Student: Which surface does this nanobody cover? Its target is a GreA/GreB transcription elongation factor C-terminal domain-containing protein.

Target: MKGEANQVLLSEEDHRLLTALTENVSAQGNQQEMTLSYEISRAKVLPNDKMPSGAVRLNSQVKVKDLDSNREMQITIVLPQFADVKQNKISVLTPMGSALIGLSEGNKIAWKMPAGIRNLEVLEVTYLGE

Starting nanobody: QVQLQESGGGLVQAGGSLRLSCAGSGRTGSILEMAWFRQAPGKEREFVSSILIIFDSAVYRDSVKGRFTIARDNAANAVYLQMNSLKPEDTAVYYCAAVLYENDRFYWGQGTQVTVSS

Predicted starting complex, target first:
């Protein structure tokens, strides 16, 4: 869960793409995809051109702070087929990617994933385009 | 795409220590996060600890905080779980797991038995 105080914002395109990604989750399947599917279903969906500049979208470059270590890192959240270690492009289906998608600059989250709880802060978001 | 092999399990007296290793092979450069889980007989597999590689940041289940330490071996694309002050309730098969940049599936090792006798 991304915390009930954080509003999840998705563009129409991201909502469509993420819905398709999570659509085949079985009842005993990937627990993370089931949790992401719930977050998608409650998201506020906006037209692509109405998305705030600070919202984390597919193909957003995100400066993230790990609140447990105080380290900062820049990552890009992408569909699985575009993941690339050299460019720090991580799949939205990873625990970290799922925790961040739909958040906005300044959001803090204690995201509970199968691999553990992560305490993260979204510092800056740059949308790189569709 | 990644294969994981645990080692270092065994029999130890309560209060003792063990160090588990998890060595990866294959596409280890794509590992985003490594984790330890454990499963006692008749119980569900439970999270123990993980390390998020890009931040070198570790998290722990509450019952092992202060006793267990997860750390990377930079030279070997491996992680360790140092287990101190072991208790009989730590008895379980310990599994290593990895998450890659491109997906959320866990790649699992075969497990290593840890038995803590009183």
């Amino acid at each position: 869960m991304k915390g009930e105080a954080n509003q999840v914002l998705l563009s129409e395109e991201d909502h469509r793409l993420l819905t398709a990604l999570t659509e085949n989750v079985s009842a005993q399947g990937n627990q993370q995809e089931m949790t992401l599917s719930y977050e998608i279903s409650r998201a506020k969906v906006l037209p692509n051109d109405k998305m705030p500049s600070g919202a984390v979208r597919l193909n957003s470059q995100v400066k993230v702070k790990d609140l447990d270590s105080n380290r900062e890192m820049q990552i890009t959240i992408v569909l699985p087929q575009f993941a690339d270690v050299k460019q720090n492009k991580i799949s939205v289906l990873t625990p970290m990617g799922s925790a961040l998608i739909g958040l906005s600059e300044g959001n803090k989250i204690a995201w509970k994933m199968p691999a553990g709880i992560r305490n993260l802060e979204v510092l800056e978001v740059t949308y790189l385009g569709e | 795409q990644v294969q994981l092999q645990e080692s270092g399990g065994g029999l130890v007296q309560a209060g003792g220590s063990l160090r588990l290793s998890c060595a990866g092979s294959g596409r280890t450069g794509s590992i985003l996060e490594m984790a330890w889980f454990r499963q006692a007989p008749g119980k569900e597999r439970e999270f123990v600890s993980s390390i998020l590689i890009i931040f070198d940041s570790a998290v722990y289940r509450d019952s092992v905080k202060g006793r267990f330490t997860i750390a990377r071996d930079n030279a070997a694309n491996a992680v360790y779980l140092q287990m101190n002050s072991l208790k009989p309730e730590d008895t379980a098969v310990y599994y290593c797991a990895a998450v890659l940049y491109e997906n959320d599936r866990f790649y699992w090792g075969q497990g290593t038995q840890v038995t803590v006798s009183s």

Tutor: It covers a charged patch around target Asp66, Arg71 and Arg118, and a largely nonpolar surface including Met73, Ile90, Met96 and Pro114. Numbering is sequential along each chain, without an antibody scheme. All structures and binding effects here are predictions, not measurements, and may be mistaken.

Student: What about binder mutations Ser30Asp, Glu33Ala and Tyr101Gly?

Tutor: Ser30 grazes target Val85, Glu33 salt-bridges Arg118, and Tyr101 rests against Val85, Asn88 and Ile90. The design scores far below the start, with no reliable pose. Losing the salt bridge may contribute.

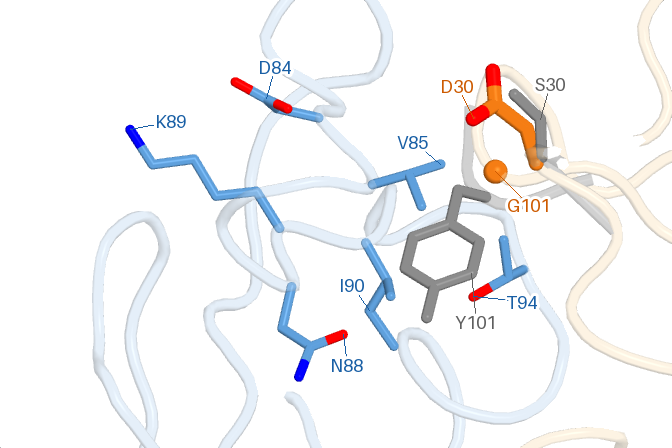
Tyr101Gly and Ser30Asp overlaid on the earlier pose near target Val85 and Ile90, with old side chains gray, new ones orange and target residues blue. Dashes in these pictures mark polar contacts in a single prediction; the discussion ignores those that don't recur across predictions.

Student: And Leu32Gln, Leu52Ala and Ser57Tyr?

Tutor: Leu32 touches target Thr94, Leu52 touches Arg118, and Ser57 hydrogen-bonds to Asp66 and Arg118. This greatly underperforms the start in silico. Its placement is uncertain, perhaps reflecting lost nonpolar packing or crowding by tyrosine.

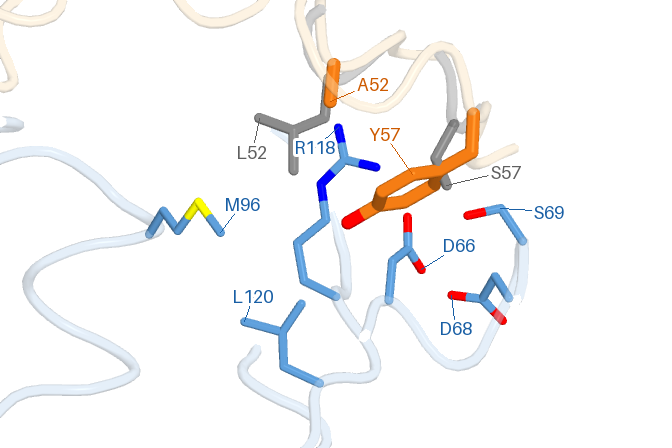
Ser57Tyr and Leu52Ala overlaid near target Asp66 and Arg118.

Student: Tyr101Val alone?

Tutor: Besides packing, Tyr101 hydrogen-bonds to target Asn88 and, backbone to backbone, Ser91. Valine scores below the start, without a dependable pose. Its branching may suit that backbone pairing poorly.

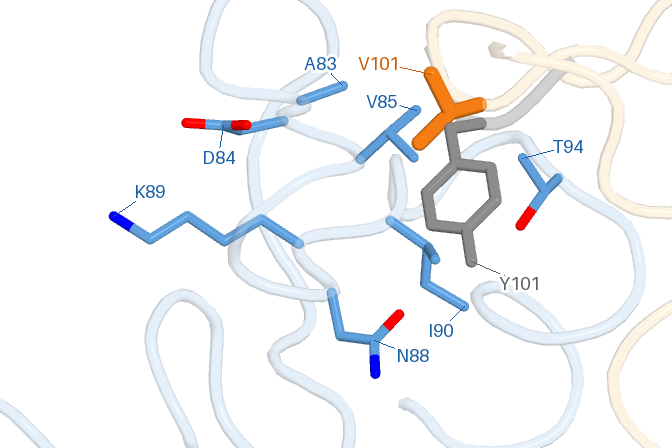
Tyr101Val overlaid near target Asn88 and Ile90.

Student: Ile54Phe, Ser57Lys and Glu102Tyr?

Tutor: Ile54 meets target Met73 and Met96, Ser57 bonds to Asp66, and Glu102 skims Ser91. The result scores far below the start and cannot be placed reliably. Nearby target arginines might repel lysine.

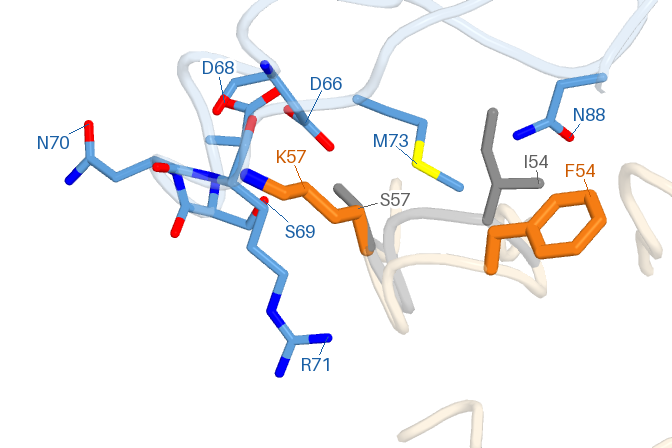
Ser57Lys and Ile54Phe overlaid near target Asp66, Arg71 and Met73.

Student: Asp56Phe with Val99Leu?

Tutor: Asp56 brushes target Arg71, and Val99 sits against Thr94. In silico, the pair heavily underperforms the start. No trustworthy pose shows why.

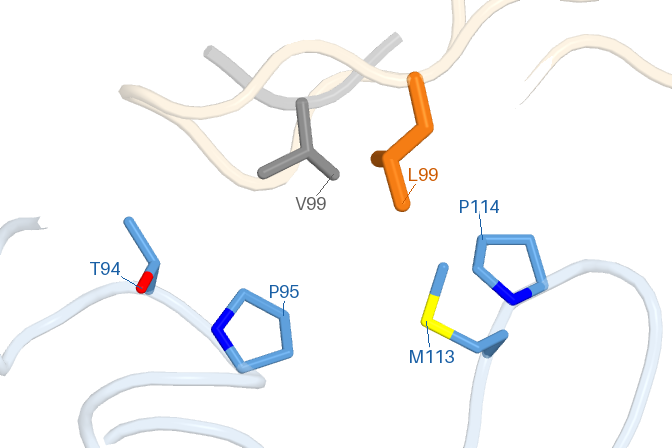
Val99Leu near target Thr94 and Pro95.

Student: Leu32Phe with Tyr101Gly?

Tutor: Leu32 contacts target Thr94, while Tyr101 covers Val85, Asn88 and Ile90. This scores above the start, becoming the best design so far. Phe32 now reaches target Ile90 and Met96, and Gly101 keeps the Ser91 backbone bond. The new ring may fill space that tyrosine vacates.

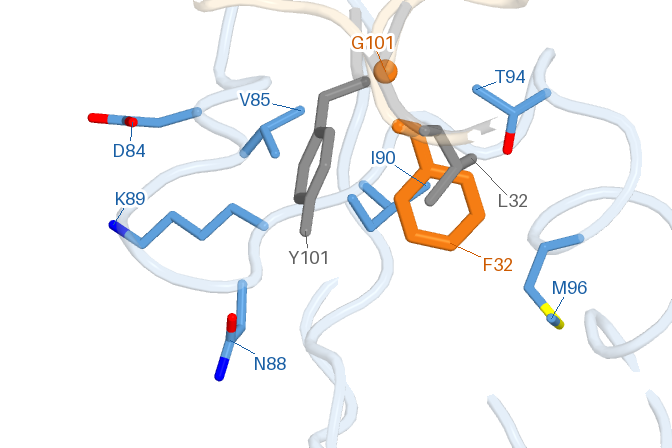
Tyr101Gly and Leu32Phe near target Ile90 and Met96.

Student: What does adding Asp56Glu, Val99Ile and Asp104Ser do?

Tutor: Here Asp56 grazes target Arg71, Val99 grazes Pro95, and Asp104 leans on Pro95. The trio outperforms the best design so far in silico and is kept. Glu56 remains peripheral, Ile99 packs against target Pro95 and Pro114, and Ser104 touches Gln32 and hydrogen-bonds to target Asn30 and Glu33. Fuller packing or the new bonds could be responsible.

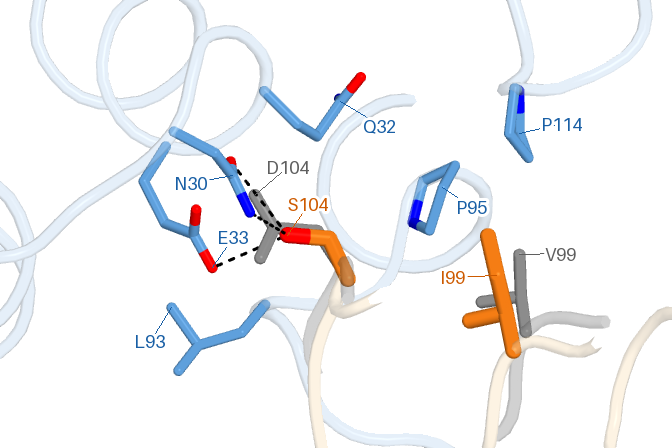
Asp104Ser and Val99Ile near target Asn30, Glu33 and Pro95.

Student: Then Ser57Asp?

Tutor: Ser57 hydrogen-bonds to target Asp66 and Arg118. Aspartate scores above the best design so far and carries forward. It salt-bridges target Arg71 and Arg118 and hydrogen-bonds to Ser69, which probably outweighs repulsion from nearby Asp66.

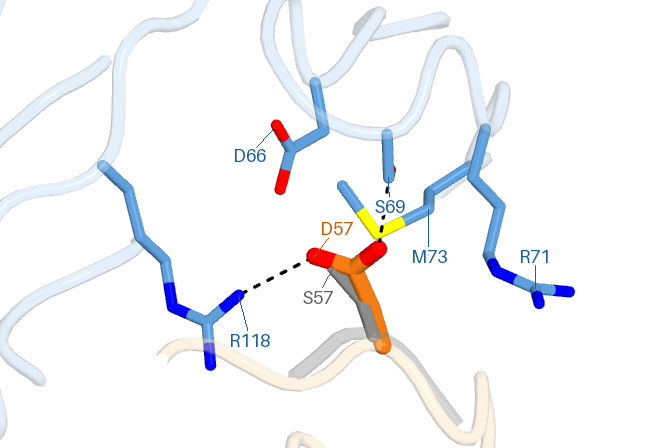
Ser57Asp among target Asp66, Ser69, Arg71 and Arg118.

Student: How about Gly101Phe?

Tutor: Gly101 pairs with the backbone of target Ser91. Phenylalanine scores far below the best design so far. It keeps that bond and contacts target Val85, Asn88, Lys89 and Ile90, but binder Ile54 loses Val85 and Asn88, and Asp57 loses its Arg71 bridge. The ring seems to compete for occupied space.

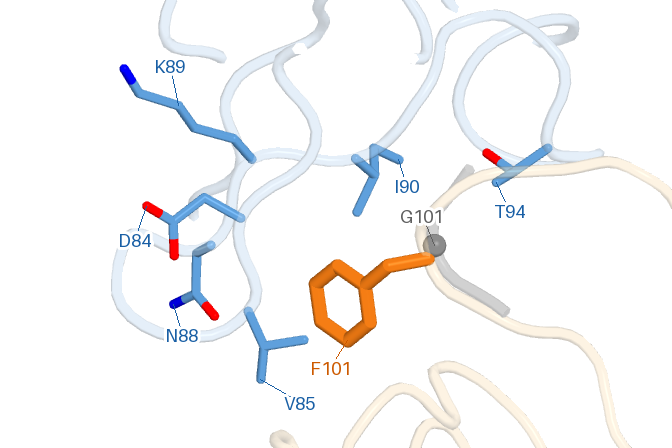
Gly101Phe near target Val85, Asn88 and Ile90.

Student: Gly29Pro?

Tutor: Gly29 lightly touches target Val85 and Lys86. Proline greatly underperforms the best design so far in silico, leaving the pose unresolved. Its rigid backbone may distort the binder's CDR1 loop.

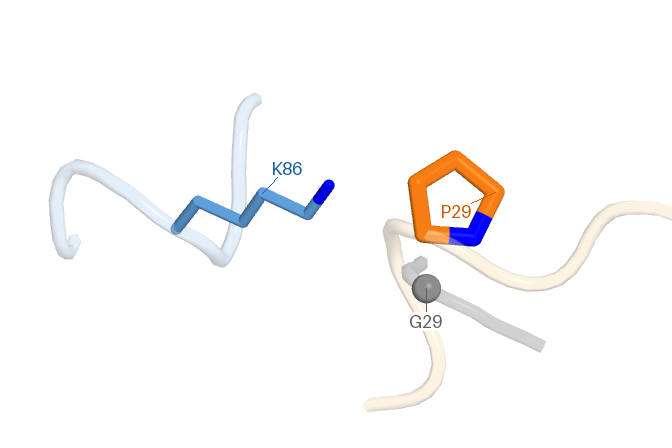
Gly29Pro overlaid near target Lys86.

Student: Glu33Trp, Ile51Gln and Phe55Leu?

Tutor: Glu33 bridges to target Arg118, Ile51 skims it, and Phe55 spans Met73, Gln74 and Ile75. These mutations score far below the best design so far. Trp33 trades the bridge for target Met113, Gln51 has no stable contact, and Leu55 retains only Met73. Binder Ser50 also loses its target hydrogen bonds, so several losses probably add up.

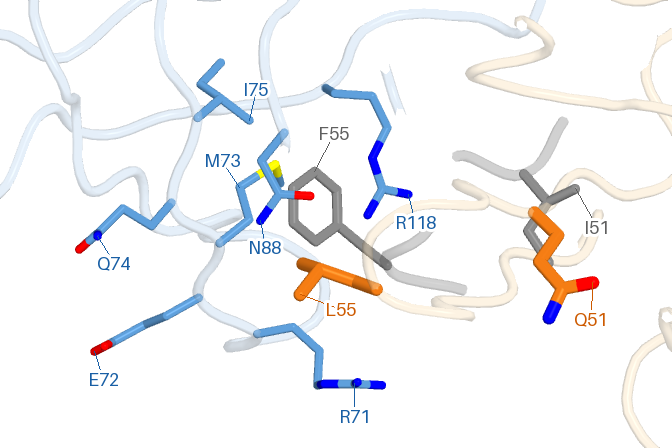
Phe55Leu and Ile51Gln near target Met73, Ile75 and Arg118.

Student: Ile54Phe with Asn103Thr?

Tutor: Ile54 lies against target Val85 and Asn88, while Asn103 brushes Ser91 and Leu93 through Pro95. This underperforms the best design so far in silico. Phe54 keeps only Val85, Thr103 stays marginal, and binder Glu102 and Ser50 each lose a hydrogen bond, suggesting a disturbed fit.

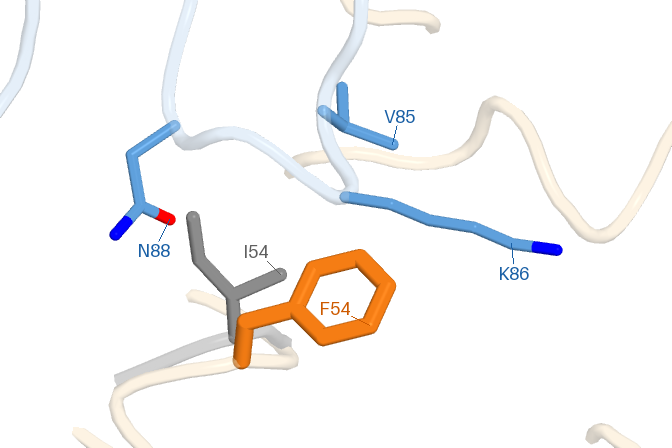
Ile54Phe near target Val85 and Asn88.

Student: Phe32Leu with Glu33Gly?

Tutor: Phe32 nestles against target Ile90 and Met96, and Glu33 pairs with Arg118. The design scores far below the best so far and has no reliable pose. Removing both ring and charge plausibly costs two anchors.

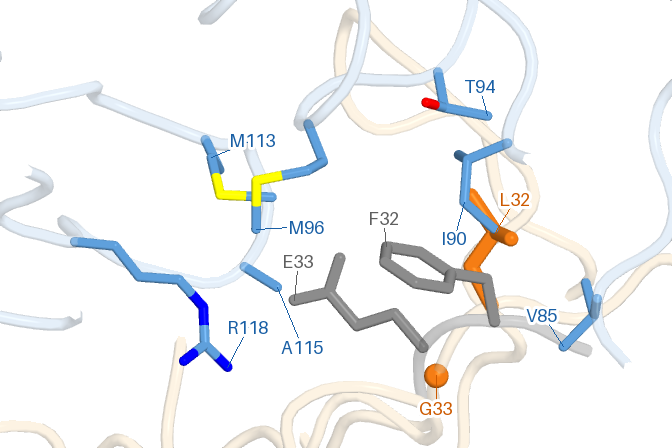
Phe32Leu and Glu33Gly overlaid near target Ile90, Met96 and Arg118.

Student: Ala35Lys with Val59Pro?

Tutor: Ala35 just reaches target Ala115, and Val59 rests on Arg118. Against the best design so far, this severely underperforms in silico. Placement is uncertain; lysine may crowd the interface, or proline may disrupt a binder strand.

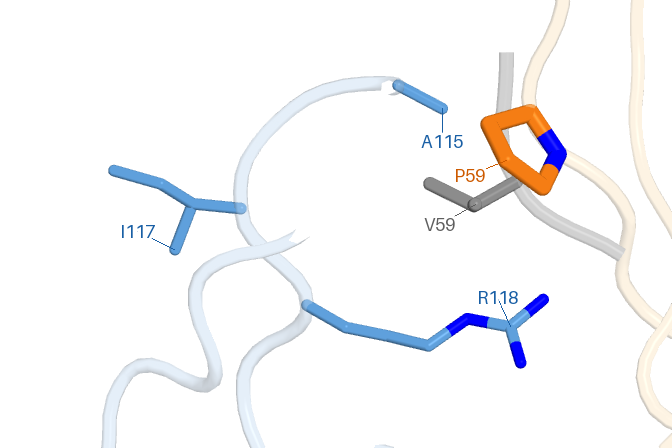
Val59Pro near target Ile117 and Arg118.

Student: Phe32Ile, Ile51Leu and Ile54Phe?

Tutor: Phe32 contacts target Ile90 and Met96, Ile51 grazes Arg118, and Ile54 meets Val85 and Asn88. The combination scores far below the best design so far, without a convincing pose. All three remain hydrophobic, so shape probably matters.

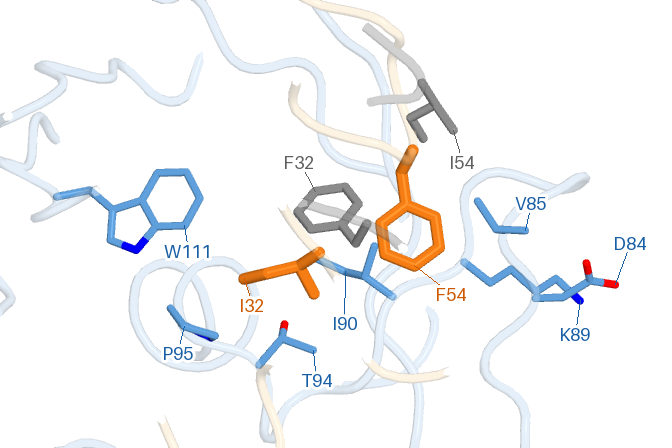
Ile54Phe and Phe32Ile near target Val85 and Ile90.

Student: What happens with Asp57Glu?

Tutor: Asp57 bridges target Arg71 and Arg118. Glutamate scores below the best design so far. It keeps the hydrogen bonds but loses both salt bridges while remaining near target Asp66. The extra carbon apparently misplaces the charge.

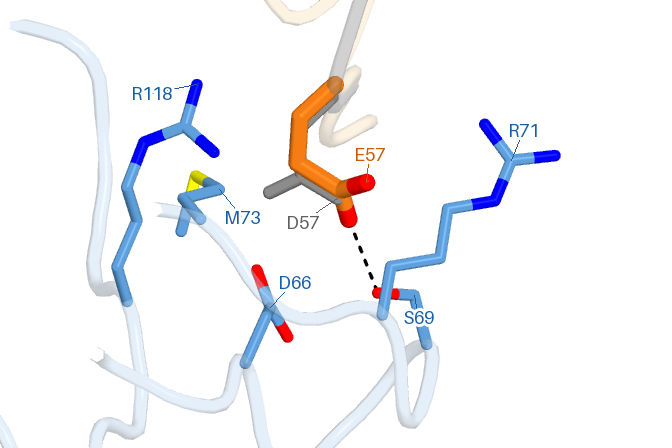
Asp57Glu among target Asp66, Arg71 and Arg118.

Student: Asp57Ser with Phe106Val?

Tutor: Asp57 holds those same arginines, and Phe106 touches target Pro114. In silico, the pair underperforms the best design so far. Val106 still touches Pro114, and Ser57 hydrogen-bonds to target Asp66 and Ser69. The missing salt bridges are a likely cause, given the earlier single mutation to aspartate.

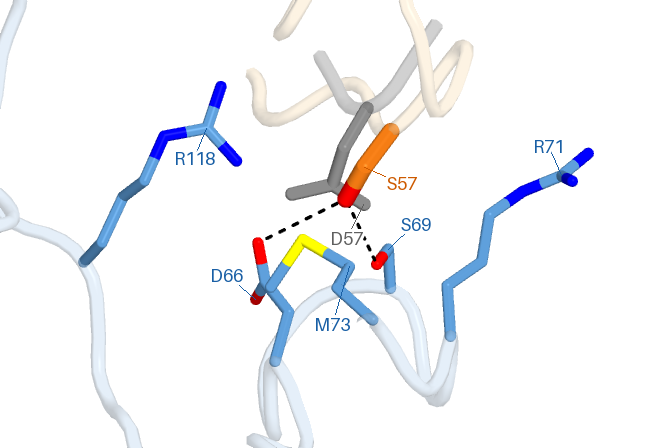
Asp57Ser near target Asp66, Ser69 and Arg71.

Student: Glu102Tyr with Asn103Gly?

Tutor: Glu102 makes a backbone hydrogen bond with target Ser91, and Asn103 skims Leu93 through Pro95. This scores far below the best design so far. Both replacements make only glancing contacts; the lost bond and a looser CDR3 loop may contribute.

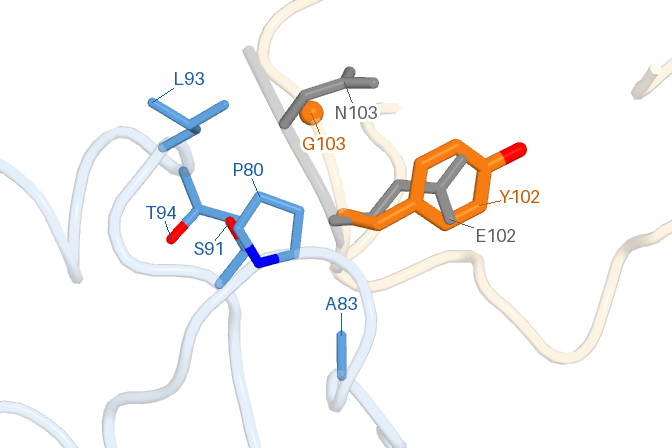
Glu102Tyr and Asn103Gly near target Ser91 and Leu93.

Student: Which design is best overall?

Tutor: The one carrying Leu32Phe, Asp56Glu, Ser57Asp, Val99Ile, Tyr101Gly and Asp104Ser. It scores far above the start, with a confidently predicted interface.

Its sequence: QVQLQESGGGLVQAGGSLRLSCAGSGRTGSIFEMAWFRQAPGKEREFVSSILIIFEDAVYRDSVKGRFTIARDNAANAVYLQMNSLKPEDTAVYYCAAILGENSRFYWGQGTQVTVSS

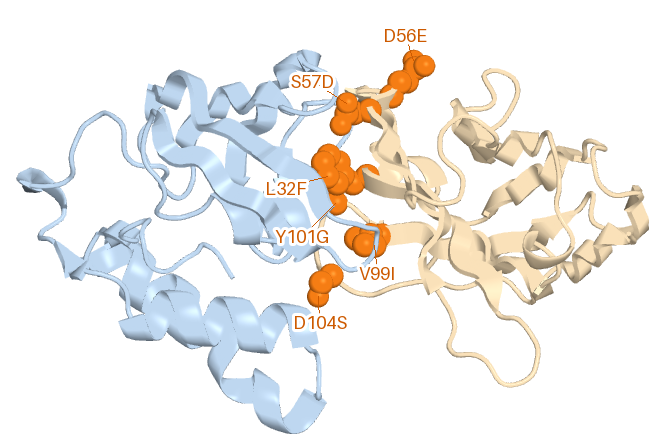
The final complex, target pale blue and binder pale orange, with side chains that differ from the start as orange spheres.

Student: What does this target want from a binder?

Tutor: The predictions favor well-placed acids facing its arginines: binder Glu33 toward Arg118, supported by Ser50, and Asp57 reaching both Arg71 and Arg118. At 57, single mutations favor aspartate over both serine and glutamate.

They also favor fitted nonpolar packing: binder Phe32 on target Ile90 and Met96, Ile54 on Val85, Phe55 along Met73 to Ile75, and Ile99 on Pro95. Binder Gly101 leaves room and, with Glu102, makes backbone bonds to target Ser91, while small, polar Ser104 reaches target Asn30. Most of these preferences come from combined mutations, so individual credit is uncertain.

The predictions argue against a large ring at binder position 101 alongside Phe32, against proline at 29 and, more tentatively, against phenylalanine at 54 or losing the acid at 33.